Side-chain swaps in a minibinder against a JAB domain protein

The target, a JAB domain-containing protein from Acetobacteraceae: MRTRVLVHHAVSESLDLAAGTCSAMPEAGGILLGAYRGADMEVTGRTDPGPGDERQLFSFTRADPLHDAANREAWHASGGTVSYVGEWHTHPWSGVEPSSTDAATWRSETKRCGRPMVFALVAPGEWGLFVVRPRWPRPSISRLVVLEAGDVGVVHG

The starting binder, a 71-residue minibinder: MSQFEKEMEQFVKIASALKTEEKKEKMIKNMAIYLVREGLSEEQREILRRAAEKNPYAKALKELVEELESQ

Structure prediction before any mutation:
Amino acid sequence: MRTRVLVHHAVSESLDLAAGTCSAMPEAGGILLGAYRGADMEVTGRTDPGPGDERQLFSFTRADPLHDAANREAWHASGGTVSYVGEWHTHPWSGVEPSSTDAATWRSETKRCGRPMVFALVAPGEWGLFVVRPRWPRPSISRLVVLEAGDVGVVHG
Amino acid sequence: MSQFEKEMEQFVKIASALKTEEKKEKMIKNMAIYLVREGLSEEQREILRRAAEKNPYAKALKELVEELESQ
């Protein structure tokens, strides 16, 4: 069974903007917010870098408390249905392929959370979406493709 | 090793791993734009100079930085 991810238009548009502006800059990133619908997922929001984050040329470290605060607010405001479902970050100098470090971090985070997670890599002019599933002996990573666009967002699978 | 020295080593690794000359040239151009915009310290210039002696991508980067600075 394949996971489908509906990325709401506001999120798709913000990732498009990041792809258009990330070149020649340190890495940026944040969390993805969304909900689980059985085996499928929605992505309904994301956070932007905060002043406490560490933005380096080839790495991004979430350190600003705004990300955790946004997760808690989304959880409370939605009655427990919208929360942290993954992360996004930019690759200003390369493409949408995860590094070995990205893959290790994604697998570790997915194993820790114990449920499917969604990751976005944003490169100059493009971005890619990945789902990571908790699996034995290690979490699996799948690159998703656009299946269709609708009124609410874009479905990936 | 300084942060900038690590960054130049990573730059060389990424540039050499990119699949096409177009991608390598774009990366070098974008990094040169970034470095000129930020301004290089004396230490960073020496690090770049040394990297350029050892690697053609760092050499291309240094040359483009100097070209952009002269404008």

The site lies in target loops, at S23, A24, M25, P26, L57, F58, P92, W93, S94, E97 and P124. The binder meets it with helices 1 and 2. All structures and binding outcomes here are computed, not measured. Each candidate is made from the current lead, initially the starting binder, and compared with it. Swaps always refer to binder residues.

Candidate 1. Problem: Binder M31, in helix 2, packs against target L57, F58 and W93. If we introduce M31V, should we expect improvement? Solution: No, expect a large decline. V31 keeps F58 and W93 but loses L57. Short, branched valine probably fills this hydrophobic space less well than flexible methionine.

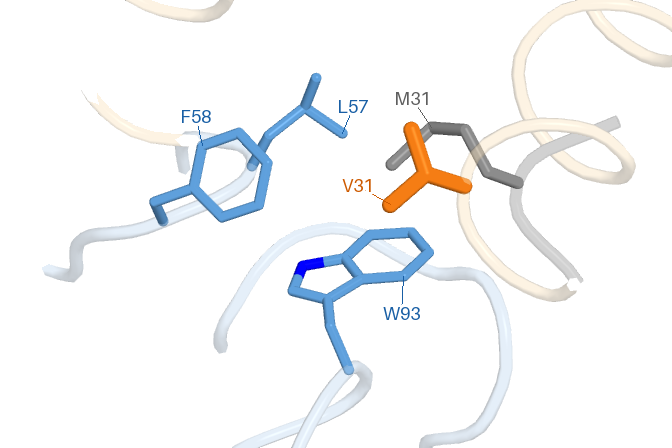
M31V beside target L57, F58 and W93, with the old side chain gray, the new one orange and target residues blue. Only one of the repeated predictions is pictured each time, with dashes for its possible hydrogen bonds; only those that persist from model to model count as bonds in the text.

Candidate 2. Problem: Binder Q10 rests on target F58, K26 grazes P124, and M27 lies against W93. Do Q10D, K26R and M27A make the binder less effective? Solution: No, it is predicted to be more effective and becomes the current lead. D10 stays on target F58, R26 brushes S94, P124 and E126, and A27 only skims W93. Binder I33 gains target A24, while M31 loses L57. These contacts do not clearly explain the gain, and no single swap can take the credit.

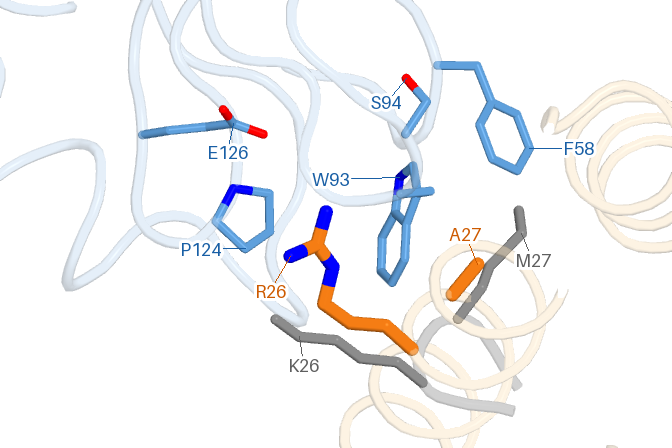
K26R and M27A near target F58, W93, S94, P124 and E126.

Candidate 3. Problem: Binder R26 brushes target S94, P124 and E126, M31 contacts F58 and W93, and R37 hydrogen-bonds to the A24 backbone. How does R26F, M31V and R37N together stack up against the current lead? Solution: Far behind in predicted binding, with no reliable placement on the target. M31V is suspect, having hurt alone, though the shorter N37 may also miss the backbone.

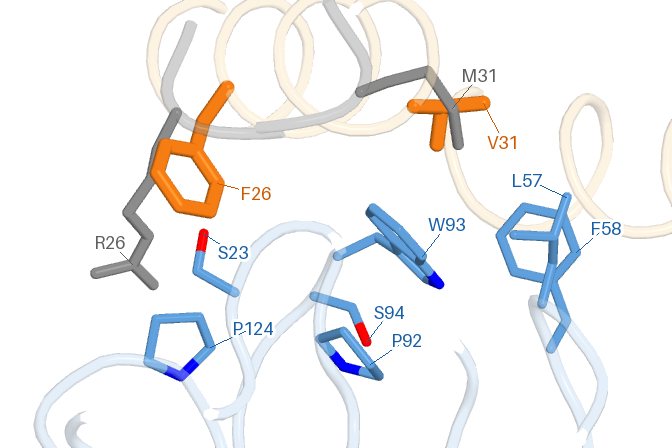
M31V and R26F near target L57, F58, W93, S94 and P124.

Candidate 4. Problem: Binder D10 contacts target F58, loop residue L18 rests on S94, and K23 grazes E97. Were the binder to carry D10E, L18K and K23R, how would it fare? Solution: Likely far worse, with the binding geometry uncertain. L18K is the biggest chemical change, putting charge in place of a hydrophobic group, but its effect is not isolated.

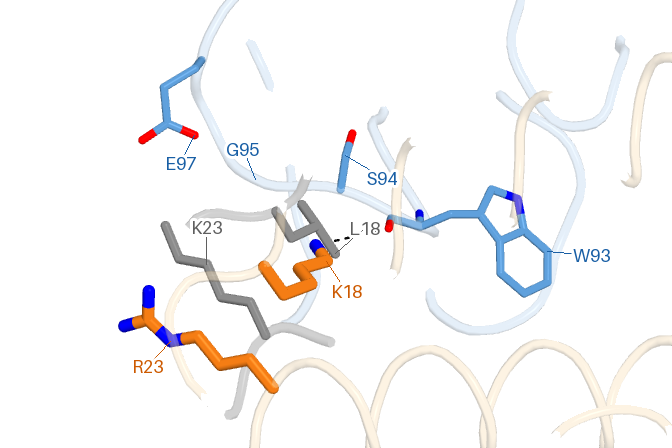
L18K and K23R near target W93, S94 and E97.

Candidate 5. Problem: Binder F11, in helix 1, packs against target F58. What happens to affinity with F11Y? Solution: Predicted affinity falls sharply, and no dependable complex emerges. Tyrosine adds only a hydroxyl, which suggests that this spot lacks room or a polar partner for it.

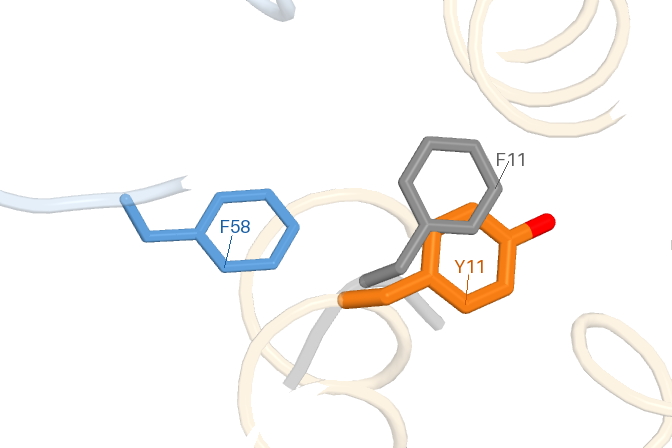
F11Y beside target F58.

Candidate 6. Problem: Binder E7 lies against target L57 and F58, while F4 and Q44 have no lasting target contact. With F4M, E7Q and Q44D, should we expect improvement? Solution: No, expect a steep decline and an unresolved binding mode. Removing the charge at position 7 may matter, or the other swaps may unsettle the binder's helices.

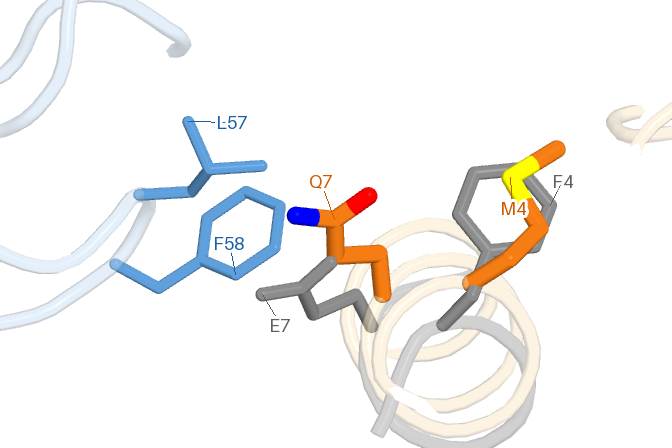
E7Q and F4M with target L57 and F58.

Candidate 7. Problem: Binder I14 touches target F58, Y34 covers A24, L57 and W93, and R37 bonds to the A24 backbone. Do I14M, Y34V and R37W make the binder less effective? Solution: Yes, much less by prediction, and its position is uncertain. Valine probably cannot span tyrosine's patch, and tryptophan may not replace arginine's hydrogen bond.

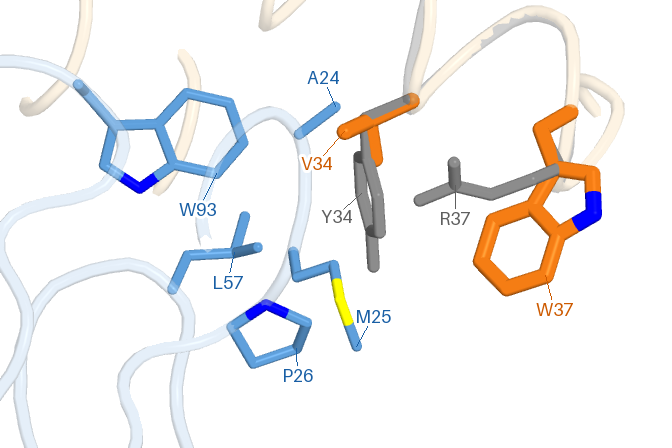
Y34V and R37W laid onto the earlier design's pose, near target A24, P26, L57 and W93.

Candidate 8. Problem: Binder N30, in helix 2, contacts target A24 and W93. How does N30Y stack up against the current lead? Solution: Ahead in predicted binding, so it takes over as the lead. Y30 keeps both contacts and adds target S23 and P124. The larger side chain seems to reach surface that asparagine leaves uncovered.

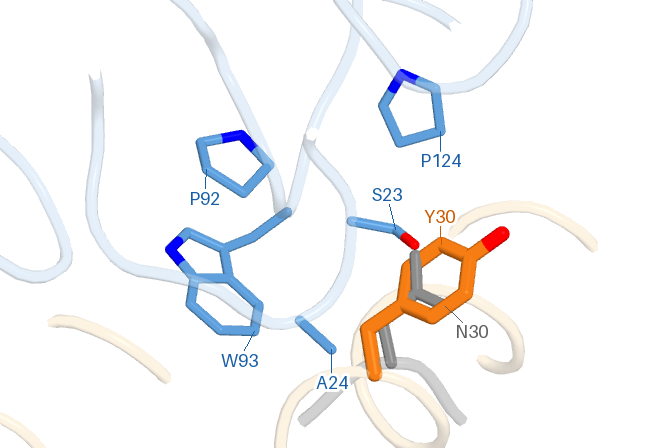
N30Y among target S23, A24, W93 and P124.

Candidate 9. Problem: Binder L35, in helix 2, makes no consistent target contact. Were the binder to carry L35Y, how would it fare? Solution: Likely far worse, with no trustworthy pose. Contacts do not explain this, but the bulky ring might disturb the binder's own packing.

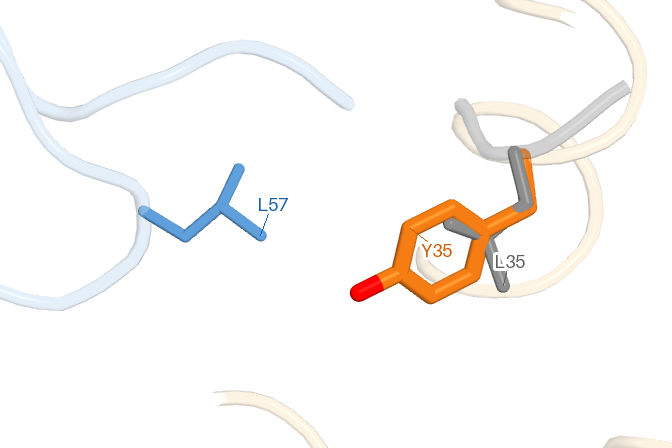
L35Y near target L57.

Candidate 10. Problem: Binder F11 contacts target F58, L18 contacts S94, and I33 contacts A24. What happens to affinity with F11L, L18R and I33A? Solution: Computed affinity drops steeply, and the docking is unreliable. Smaller side chains at 11 and 33 could weaken packing, and a charge at 18 again accompanies a loss.

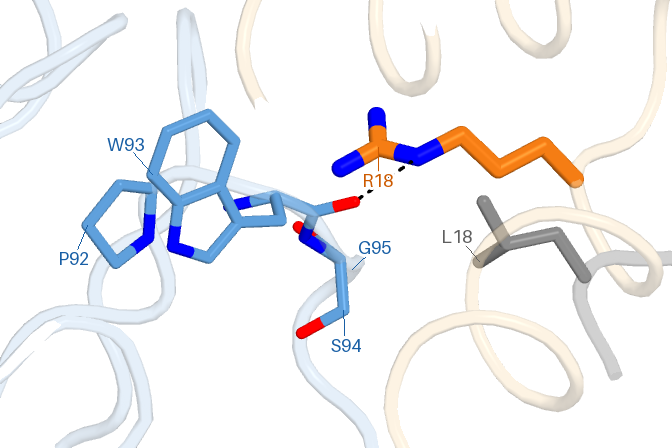
L18R near target P92, W93, S94 and G95.

Candidate 11. Problem: Binder F11 touches target F58, A27 skims W93, and M31 contacts both. With F11Y, A27M and M31V, should we expect improvement? Solution: No, expect a large decline. The binder shifts: Y11 and V31 touch target F58, and M27 meets F58 and W93. Binder I14 and L18 gain W93, and R26 bonds to its backbone, but V31 loses W93, L18 loses S94, and Y30 loses S23 and P124. The new contacts apparently cannot offset swaps that each hurt alone.

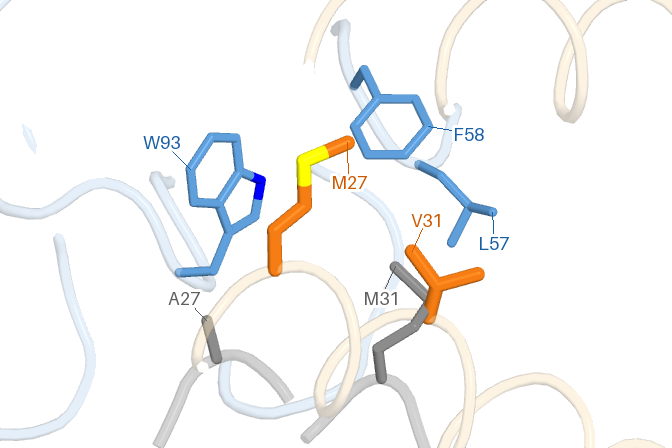
M31V and A27M beside target L57, F58 and W93.

Candidate 12. Problem: In the current lead, binder M31 sits against target F58 and W93. Does M31V alone make the binder less effective? Solution: Yes, it is predicted to be far less effective, with no convincing bound arrangement. M31 does not contact L57 here, so methionine's value probably goes beyond reaching that residue.

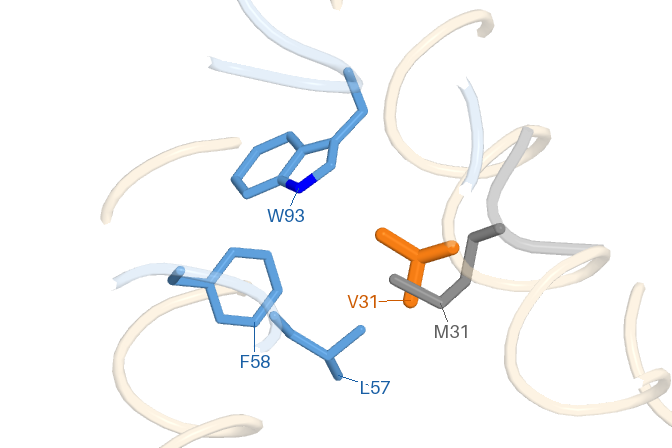
M31V beside target L57, F58 and W93.

Candidate 13. Problem: Binder F11 still rests on target F58. How does F11Y stack up now that the current lead has Y30? Solution: Far behind in modelled binding, again without a reliable pose. The hydroxyl seems just as unwelcome in this background.

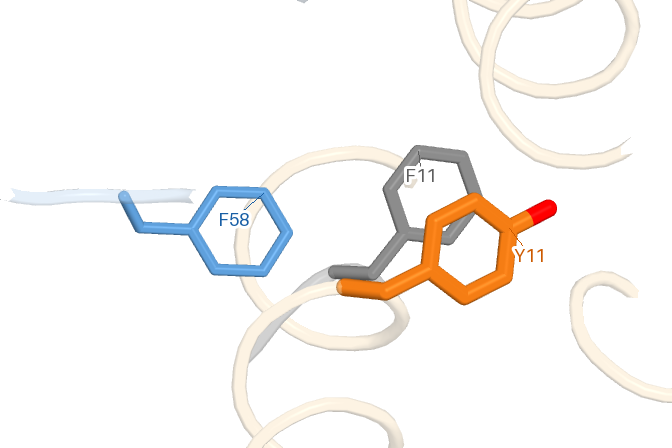
F11Y next to target F58.

Candidate 14. Problem: Binder E7 contacts target L57 and F58, F11 contacts F58, and R26 now hydrogen-bonds to the S94 backbone. Were the binder to carry E7Q, F11M and R26K, how would it fare? Solution: Likely much worse, with its placement in doubt. Losing the ring at 11 is a plausible cause, though the other swaps may contribute.

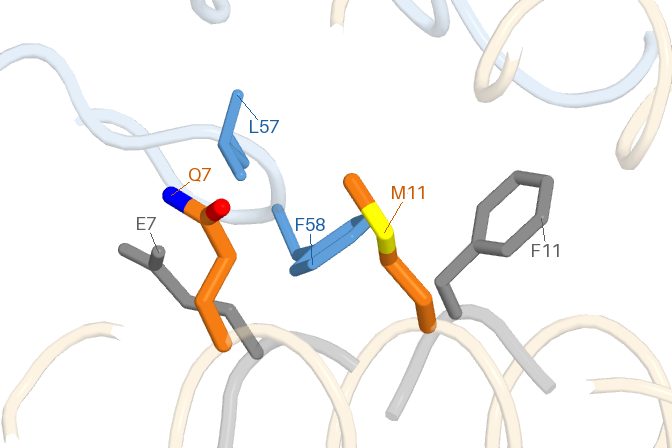
E7Q and F11M near target L57 and F58.

Candidate 15. Problem: Binder D10 touches target F58, R26 bonds to the S94 backbone, and M31 contacts F58 and W93. What happens to affinity with D10R, R26W and M31Y? Solution: Predicted affinity plunges, and no credible pose results. Rigid rings may crowd the area around target W93, and the charge reversal at 10 is another possible cause.

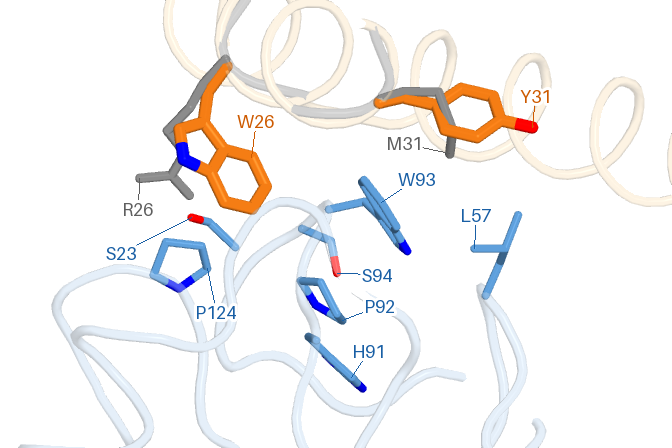
R26W and M31Y laid onto the earlier design's pose, near target L57, W93, S94 and P124.

Candidate 16. Problem: Binder Q3, in helix 1, hydrogen-bonds to target Q56 in the starting design but has no stable contact in the current lead. If we introduce Q3R, should we expect improvement? Solution: No, expect no meaningful change, so the swap is not kept. R3 also finds no lasting partner, consistent with a peripheral position.

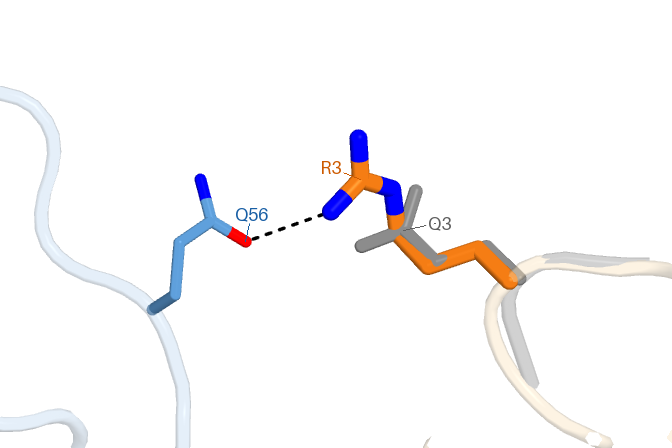
Q3R near target Q56.

Candidate 17. Problem: Binder I14 contacts target F58, A27 skims W93, and Y30 touches S23, A24, W93 and P124. Do I14K, A27M and Y30R make the binder less effective? Solution: No, it is predicted to be more effective and becomes the current lead. K14 stays on target F58, and M27 packs against F58 and W93. R30 contacts W93 and P124 and hydrogen-bonds to the W93 backbone. Binder K23 gains a salt bridge to target E97 and M31 regains L57, while L18 loosens from S94. Fuller packing and new polar bonds probably help, but the swaps' shares cannot be separated.

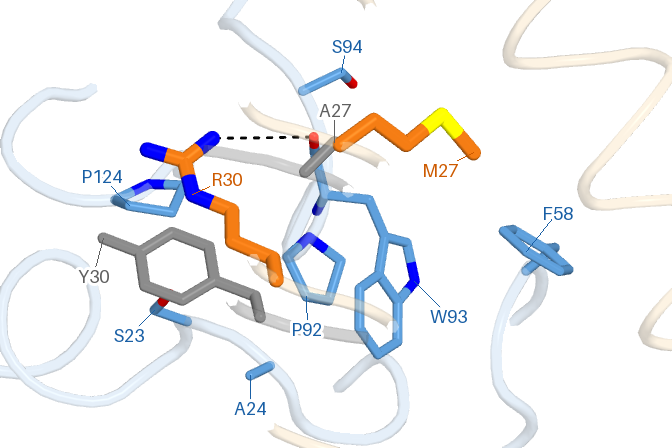
Y30R and A27M near target F58, W93, S94 and P124.

Candidate 18. Problem: Binder F11 packs against target F58, L18 grazes S94, and R26 brushes W93. How does the candidate with F11L, L18M and R26V stack up against the current lead? Solution: Far behind in predicted binding. L11 only skims target F58, M18 lightly touches W93 and S94, and V26 has no persistent contact. Binder M27 also loses F58, so weaker packing around that ring is a likely contributor.

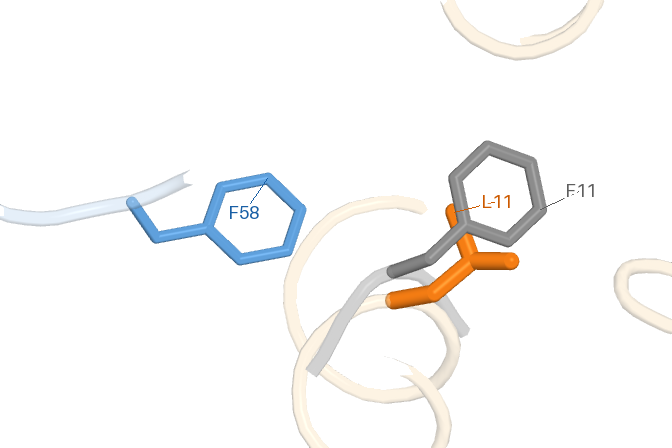
F11L beside target F58.

Candidate 17 is the best design overall, with a confidently modelled interface and far better predicted binding than the start. Its net changes are Q10D, I14K, K26R and N30R, with M27 restored.

The final binder: MSQFEKEMEDFVKKASALKTEEKKERMIKRMAIYLVREGLSEEQREILRRAAEKNPYAKALKELVEELESQ

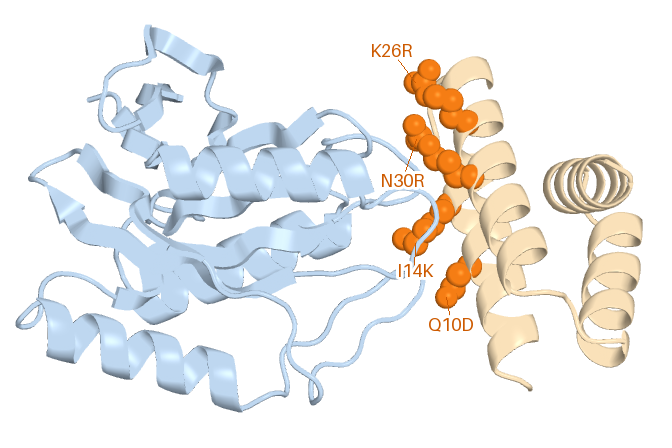
The final complex, with the target pale blue, the binder pale orange and side chains that differ from the start as orange spheres.

The predictions favor a binder that packs closely around target L57, F58 and W93. Flexible methionine at binder position 31 contacts all three, phenylalanine at 11 meets F58, and tyrosine at 34 covers A24, L57 and W93. Methionine at 27 adds packing in the final design, though alanine is tolerated in earlier leads. Position 30 appears to suit a large side chain that reaches target P124, whether tyrosine or arginine.

Around this core, the favored design uses charged side chains. Binder E7 lies against target L57, D10 and K14 flank F58, K23 pairs with E97, and R30 and R37 bond to the backbones of W93 and A24.

The clearest swaps to avoid are M31V, F11Y and L35Y, each predicted to be very damaging alone. Other replacements at 11 and 31, charges at 18, and changes to E7, Y34 or R37 also warrant caution, although they appear only in combinations.